Designing a minibinder for the Acinetobacter KOW domain-containing protein

Target, the KOW domain-containing protein from Acinetobacter: MRVEIEGLQQGSIEVELQSIPRIGETVKVMYGADAEVKGEVTEVNHYINQHANEHKVILTIRPLFSCE

Starting binder: SESQATVLGWINTADVMESVADELGAKEAKKAIKKVKKKARKVLRRLKKGEGEEEVKDVKRELRKAKRILKKAIKEKES

All structures and effects on binding described here were computed, not measured.

1. Thr13Ile raised predicted affinity over the starting binder. The threonine had only grazed target Glu36 and Val37, whereas isoleucine packed against target Ala35 and Val37, suggesting that this strand prefers a nonpolar partner. The substitution was kept, although binder Thr6 lost its packing and binder Trp10 and Asn12 each lost a hydrogen bond.

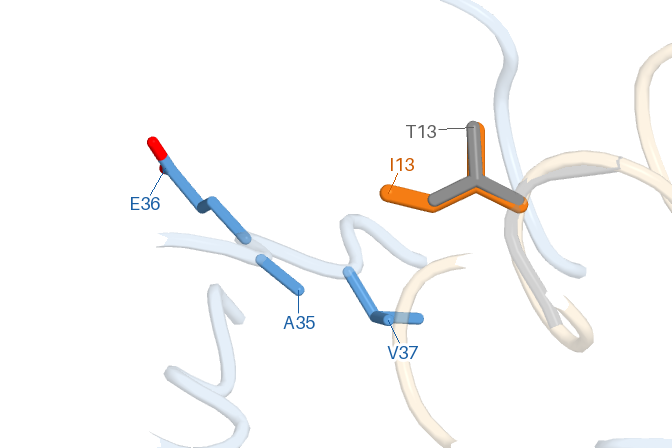
Thr13Ile beside target Ala35, Glu36 and Val37, with the old side chain gray, the new one orange and target residues blue. Dashes in these pictures mark polar contacts in a single prediction; some don't hold up in repeat predictions, and the text doesn't count them.

2. With Leu8Arg, predicted affinity fell sharply from that of the best design so far. Leucine had rested against target Gln10 and Tyr31, and the variant could not be placed reliably on the target. A long, charged side chain probably suits this partly aromatic surface poorly.

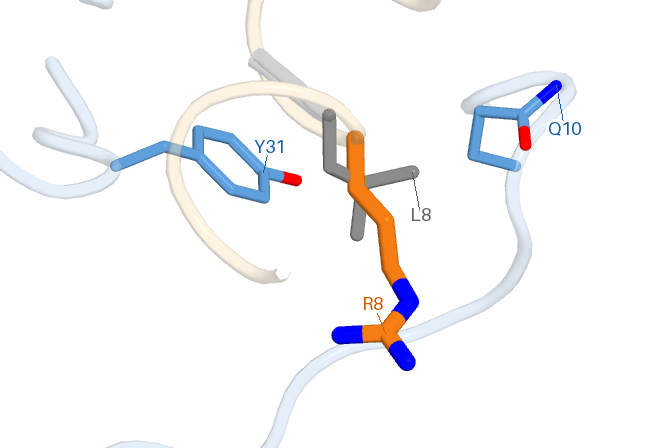
Leu8Arg with target Gln10 and Tyr31.

3. Trp10Tyr brought a rise in predicted affinity and was carried forward. Tyrosine preserved tryptophan's packing on target Asp34 and Ala35 and added a hydrogen bond to that aspartate. The new bond may have outweighed the loss of contact between binder Ile13 and target Val37.

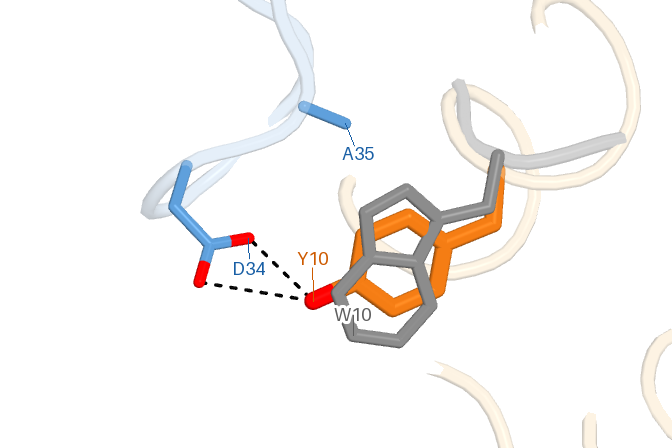
Trp10Tyr with target Asp34 and Ala35.

4. Thr6His+Val16Trp+Lys67Leu lowered predicted affinity greatly and left no dependable pose. Before, binder Thr6 had hydrogen-bonded to the backbone of target Ala33, Val16 had sat against target Pro63, Leu64 and Phe65, and Lys67 had leaned on the same phenylalanine. Tryptophan may have been too bulky for the valine's site, but no substitution was tested alone.

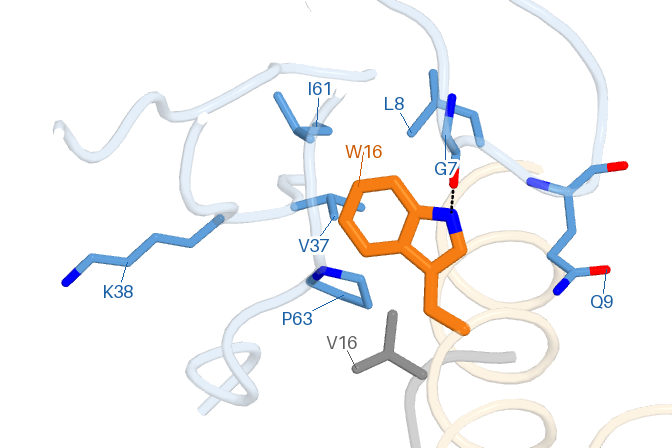
Val16Trp among target residues including Leu8, Val37 and Pro63.

5. For Glu2Pro+Asn12Pro+Val16Ala, predicted affinity fell steeply, and the binder's placement became uncertain. Glutamate had contacted target Gly32 and Ala33, asparagine target Leu8 and Gln10, and valine target Pro63 to Phe65. Proline tends to disrupt the middle of a helix and alanine offers less packing surface, so either could have contributed.

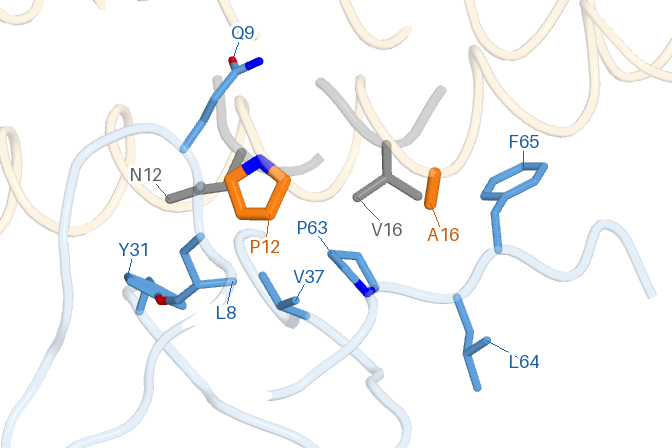
Asn12Pro+Val16Ala near target residues including Leu8, Tyr31, Pro63 and Phe65.

6. Gly9Met caused a large fall in predicted affinity, with no convincing complex. The glycine, in the binder's first helix, had lightly touched target Tyr31, Ala35 and Val37. Such sparse contact can look like a cavity to fill, but the helix may lie too close to the target to admit a side chain this large.

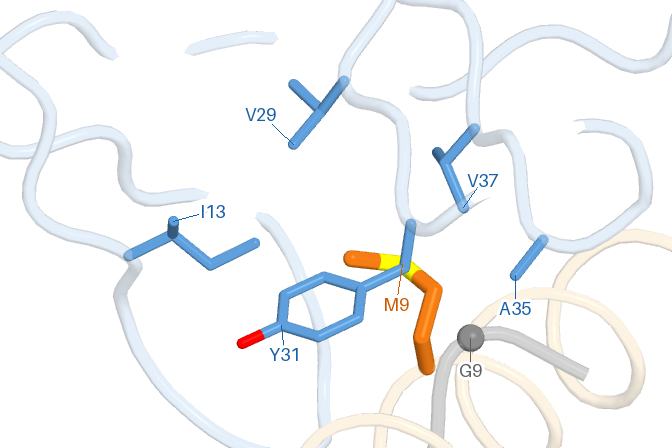
Gly9Met with target Ile13, Val29, Tyr31, Ala35 and Val37.

7. Gly9Arg also sent predicted affinity far below that of the best design so far. No trustworthy pose emerged. Arginine presumably met the same shortage of room by target Tyr31, Ala35 and Val37, with the added cost of burying a charge.

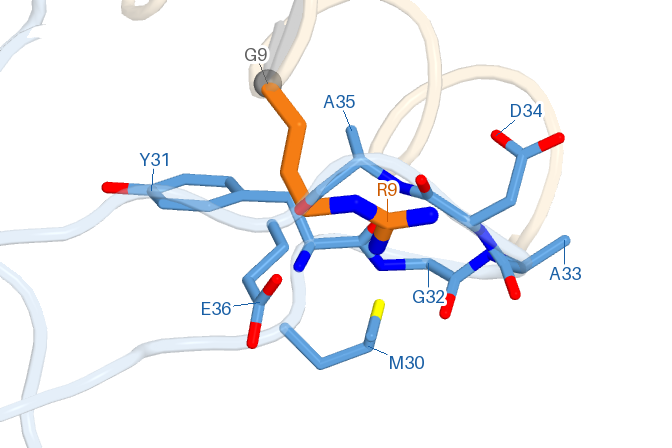
Gly9Arg laid onto the earlier design's pose, beside target Met30 through Glu36.

8. Under Met17Trp, predicted affinity fell. Both side chains packed on target Phe65, but the surrounding contacts shifted. Binder Val20 gained contact with target Phe65 and binder Lys67 with target Cys67, while binder Val16 lost target Leu64 and binder Lys71 lost its hydrogen bond to the Cys67 backbone. The larger ring may have unsettled the fit along this loop.

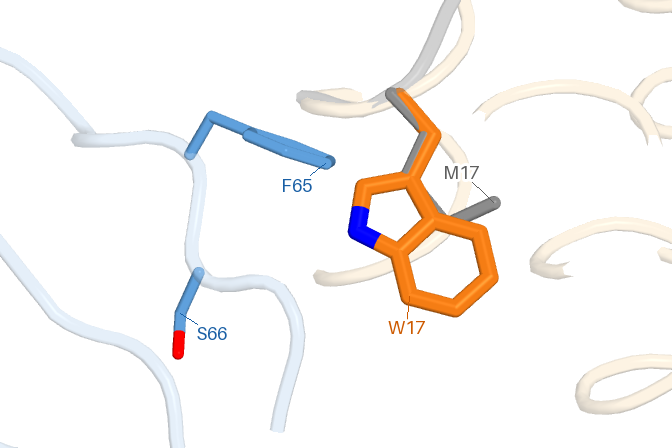
Met17Trp with target Phe65 and Ser66.

9. Asp15Tyr cut predicted affinity sharply. Aspartate had packed against target Gln9 and hydrogen-bonded to target Gln10, and the variant had no well-defined binding mode. A bulky ring probably could not reproduce that short polar link.

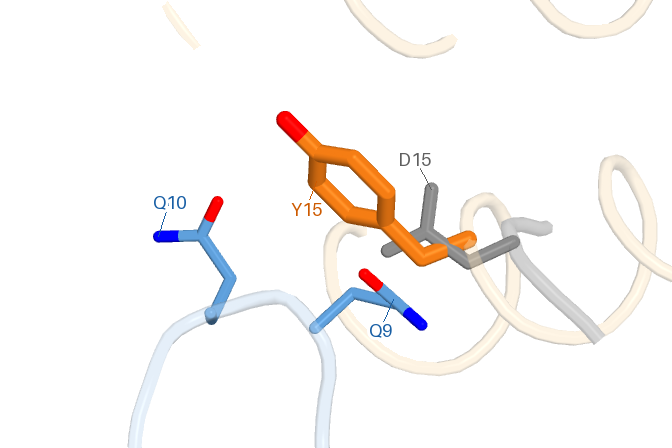
Asp15Tyr with target Gln9 and Gln10.

10. With Asp15Gln, predicted affinity again fell a long way, and no reliable pose was found. Glutamine can form hydrogen bonds, but it is longer than aspartate and neutral. Polarity alone therefore seemed insufficient beside target Gln9 and Gln10, where aspartate's reach, charge or both may matter.

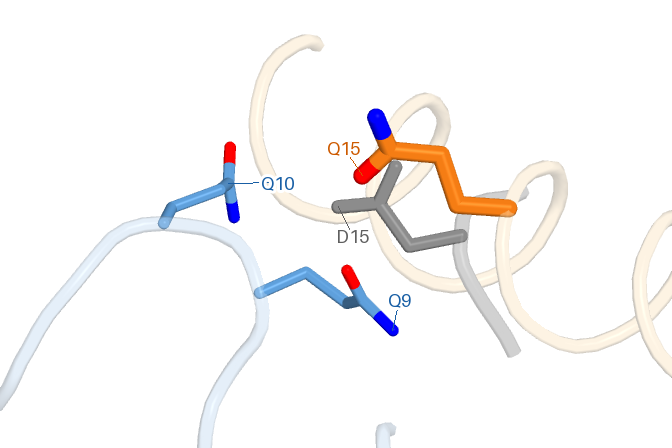
Asp15Gln with target Gln9 and Gln10.

11. Gly9Ile produced a steep fall in predicted affinity and no credible placement. Flexible, charged and branched replacements had now all fared badly, supporting the idea that glycine lets the helix approach target Tyr31, Ala35 and Val37 closely.

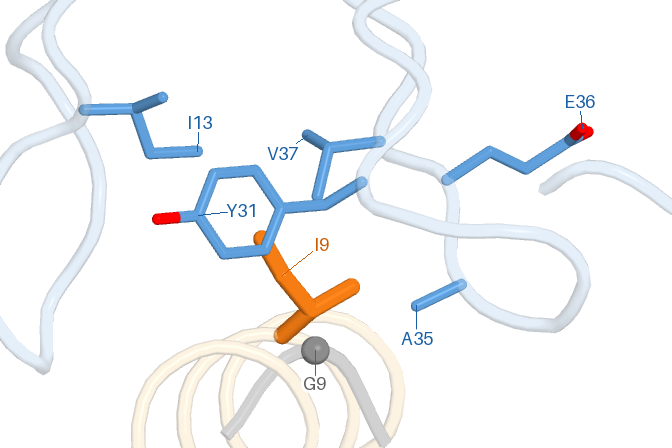
Gly9Ile with target Ile13, Tyr31, Ala35, Glu36 and Val37.

12. Ala5Gly lowered predicted affinity greatly. Alanine had brushed target Tyr31 and Gly32, while glycine brushed only Tyr31. Binder Glu2 and Thr6 also lost their hold on the target's Gly32–Ala33 loop, and new contacts from binder Asn12, Ile13 and Ile74 did not compensate. Glycine may have loosened the start of the helix as well as removing a little packing surface.

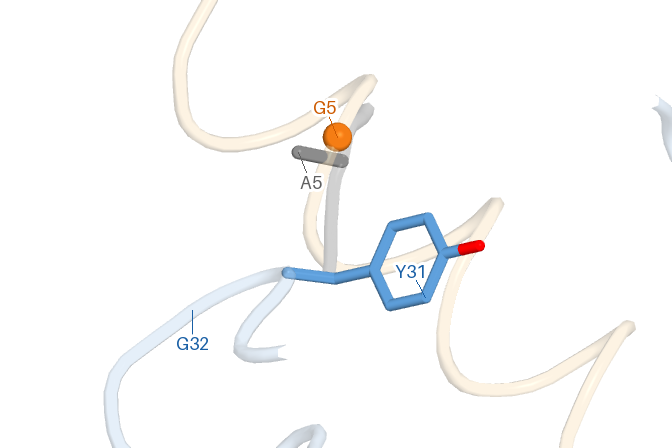
Ala5Gly with target Tyr31 and Gly32.

13. After Asn12Asp, predicted affinity fell sharply and the pose was unresolved. Asparagine had packed on target Leu8 and Gln10 and hydrogen-bonded to the latter's backbone. Aspartate has nearly the same shape, so the likely problem was losing the amide's hydrogen bond donor or placing a charge in the interface.

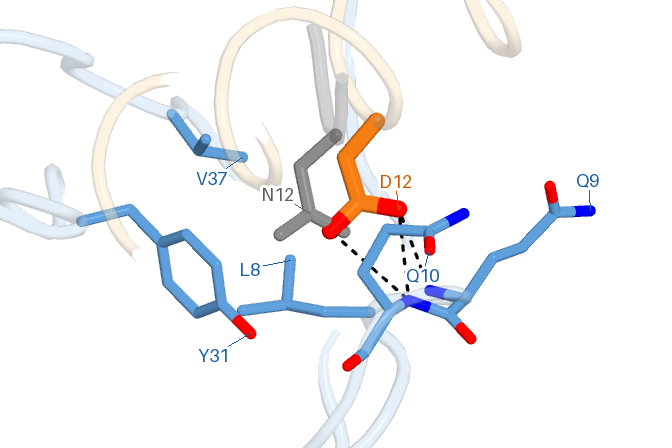
Asn12Asp with target Leu8, Gln9, Gln10, Tyr31 and Val37.

14. Glu2Arg+Ala5Leu+Ile69Lys raised predicted affinity, and this variant became the best design so far. Leucine packed against target Tyr31 and Gly32, which alanine had only skimmed. Arginine kept glutamate's contacts with target Gly32 and Ala33, and binder position 69 had no lasting target contact before or after. Leucine's extra surface is a plausible explanation, but its contribution was not isolated.

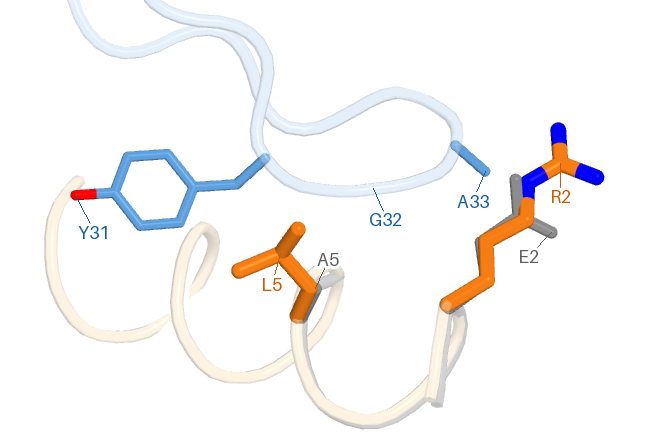
Glu2Arg+Ala5Leu with target Tyr31, Gly32 and Ala33.

15. Tyr10Leu made predicted affinity fall. Leucine still touched target Ala35 but lost both the packing and the hydrogen bond with target Asp34. Together with the earlier tryptophan comparison, this suggested that the site rewards a ring carrying a well-placed hydroxyl.

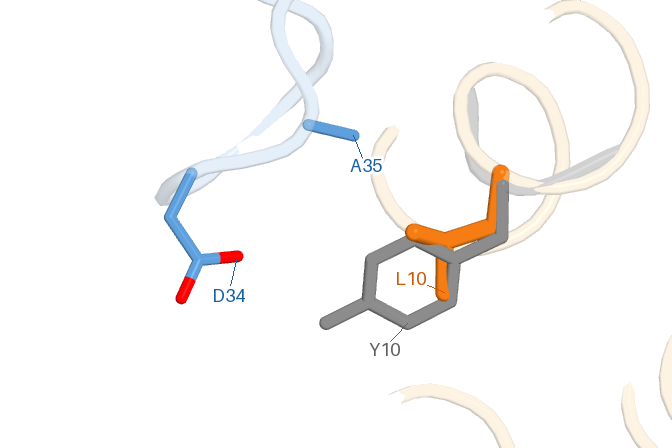
Tyr10Leu with target Asp34 and Ala35.

16. Leu5Ala+Tyr10Gln+Lys60Asn led to a large fall in predicted affinity, without a dependable model of the complex. Leucine had covered target Tyr31 and Gly32, tyrosine had hydrogen-bonded to target Asp34, and lysine had formed a salt bridge with that aspartate. Weakening several holds on one turn probably added up, although the individual costs are unknown.

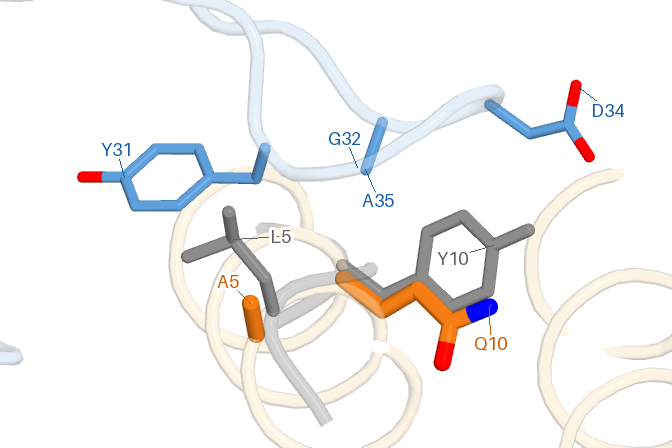
Leu5Ala+Tyr10Gln with target Tyr31, Gly32, Asp34 and Ala35.

17. Leu8Val left predicted affinity essentially unchanged, and leucine was retained. Valine kept the contact with target Tyr31 but not the one with target Gln10. Given the arginine result, nonpolar contact with the tyrosine seemed to be what mattered most here.

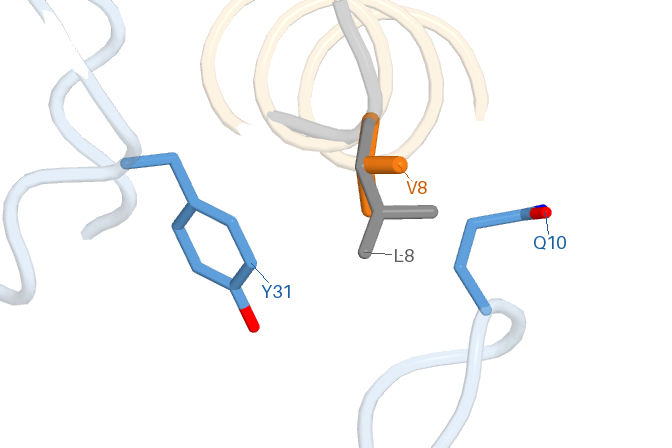
Leu8Val with target Gln10 and Tyr31.

The best design overall was variant 14, which carried Glu2Arg+Ala5Leu+Trp10Tyr+Thr13Ile+Ile69Lys. Its predicted affinity was far above the starting binder's, and its interface was modelled with confidence.

Final binder: SRSQLTVLGYINIADVMESVADELGAKEAKKAIKKVKKKARKVLRRLKKGEGEEEVKDVKRELRKAKRKLKKAIKEKES

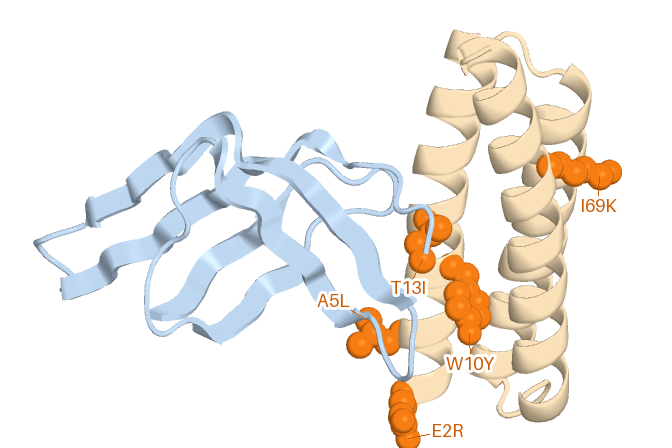
The final complex, with the target pale blue, the binder pale orange and side chains that differ from the start as orange spheres.

For this target, the predictions favor a first helix that lies close against target Tyr31 to Val37. That means nonpolar side chains at binder positions 5, 8 and 13 (leucine, leucine or valine, and isoleucine, respectively) around a glycine at position 9. They also favor specific polar partners: binder Asn12 and Asp15 for the loop around target Gln10, and binder Tyr10 for target Asp34.

In the modelled complex, binder Lys60 adds a salt bridge to target Asp34, while binder Arg2 and Thr6 hold the neighboring Gly32–Ala33 loop. Binder Val16, Met17, Val20, Lys67, Leu70 and Ile74 gather around target Phe65, and binder Lys71 reaches target Cys67. Of these supporting positions, only Met17 was changed alone, so their preferences are less certain.

The predictions argue against bulk at binder position 9, arginine at 8, glycine at 5, leucine at 10 and tryptophan at 17. They also disfavor the seemingly mild Asn12Asp and Asp15Gln, which suggests that these polar contacts need the right geometry and charge.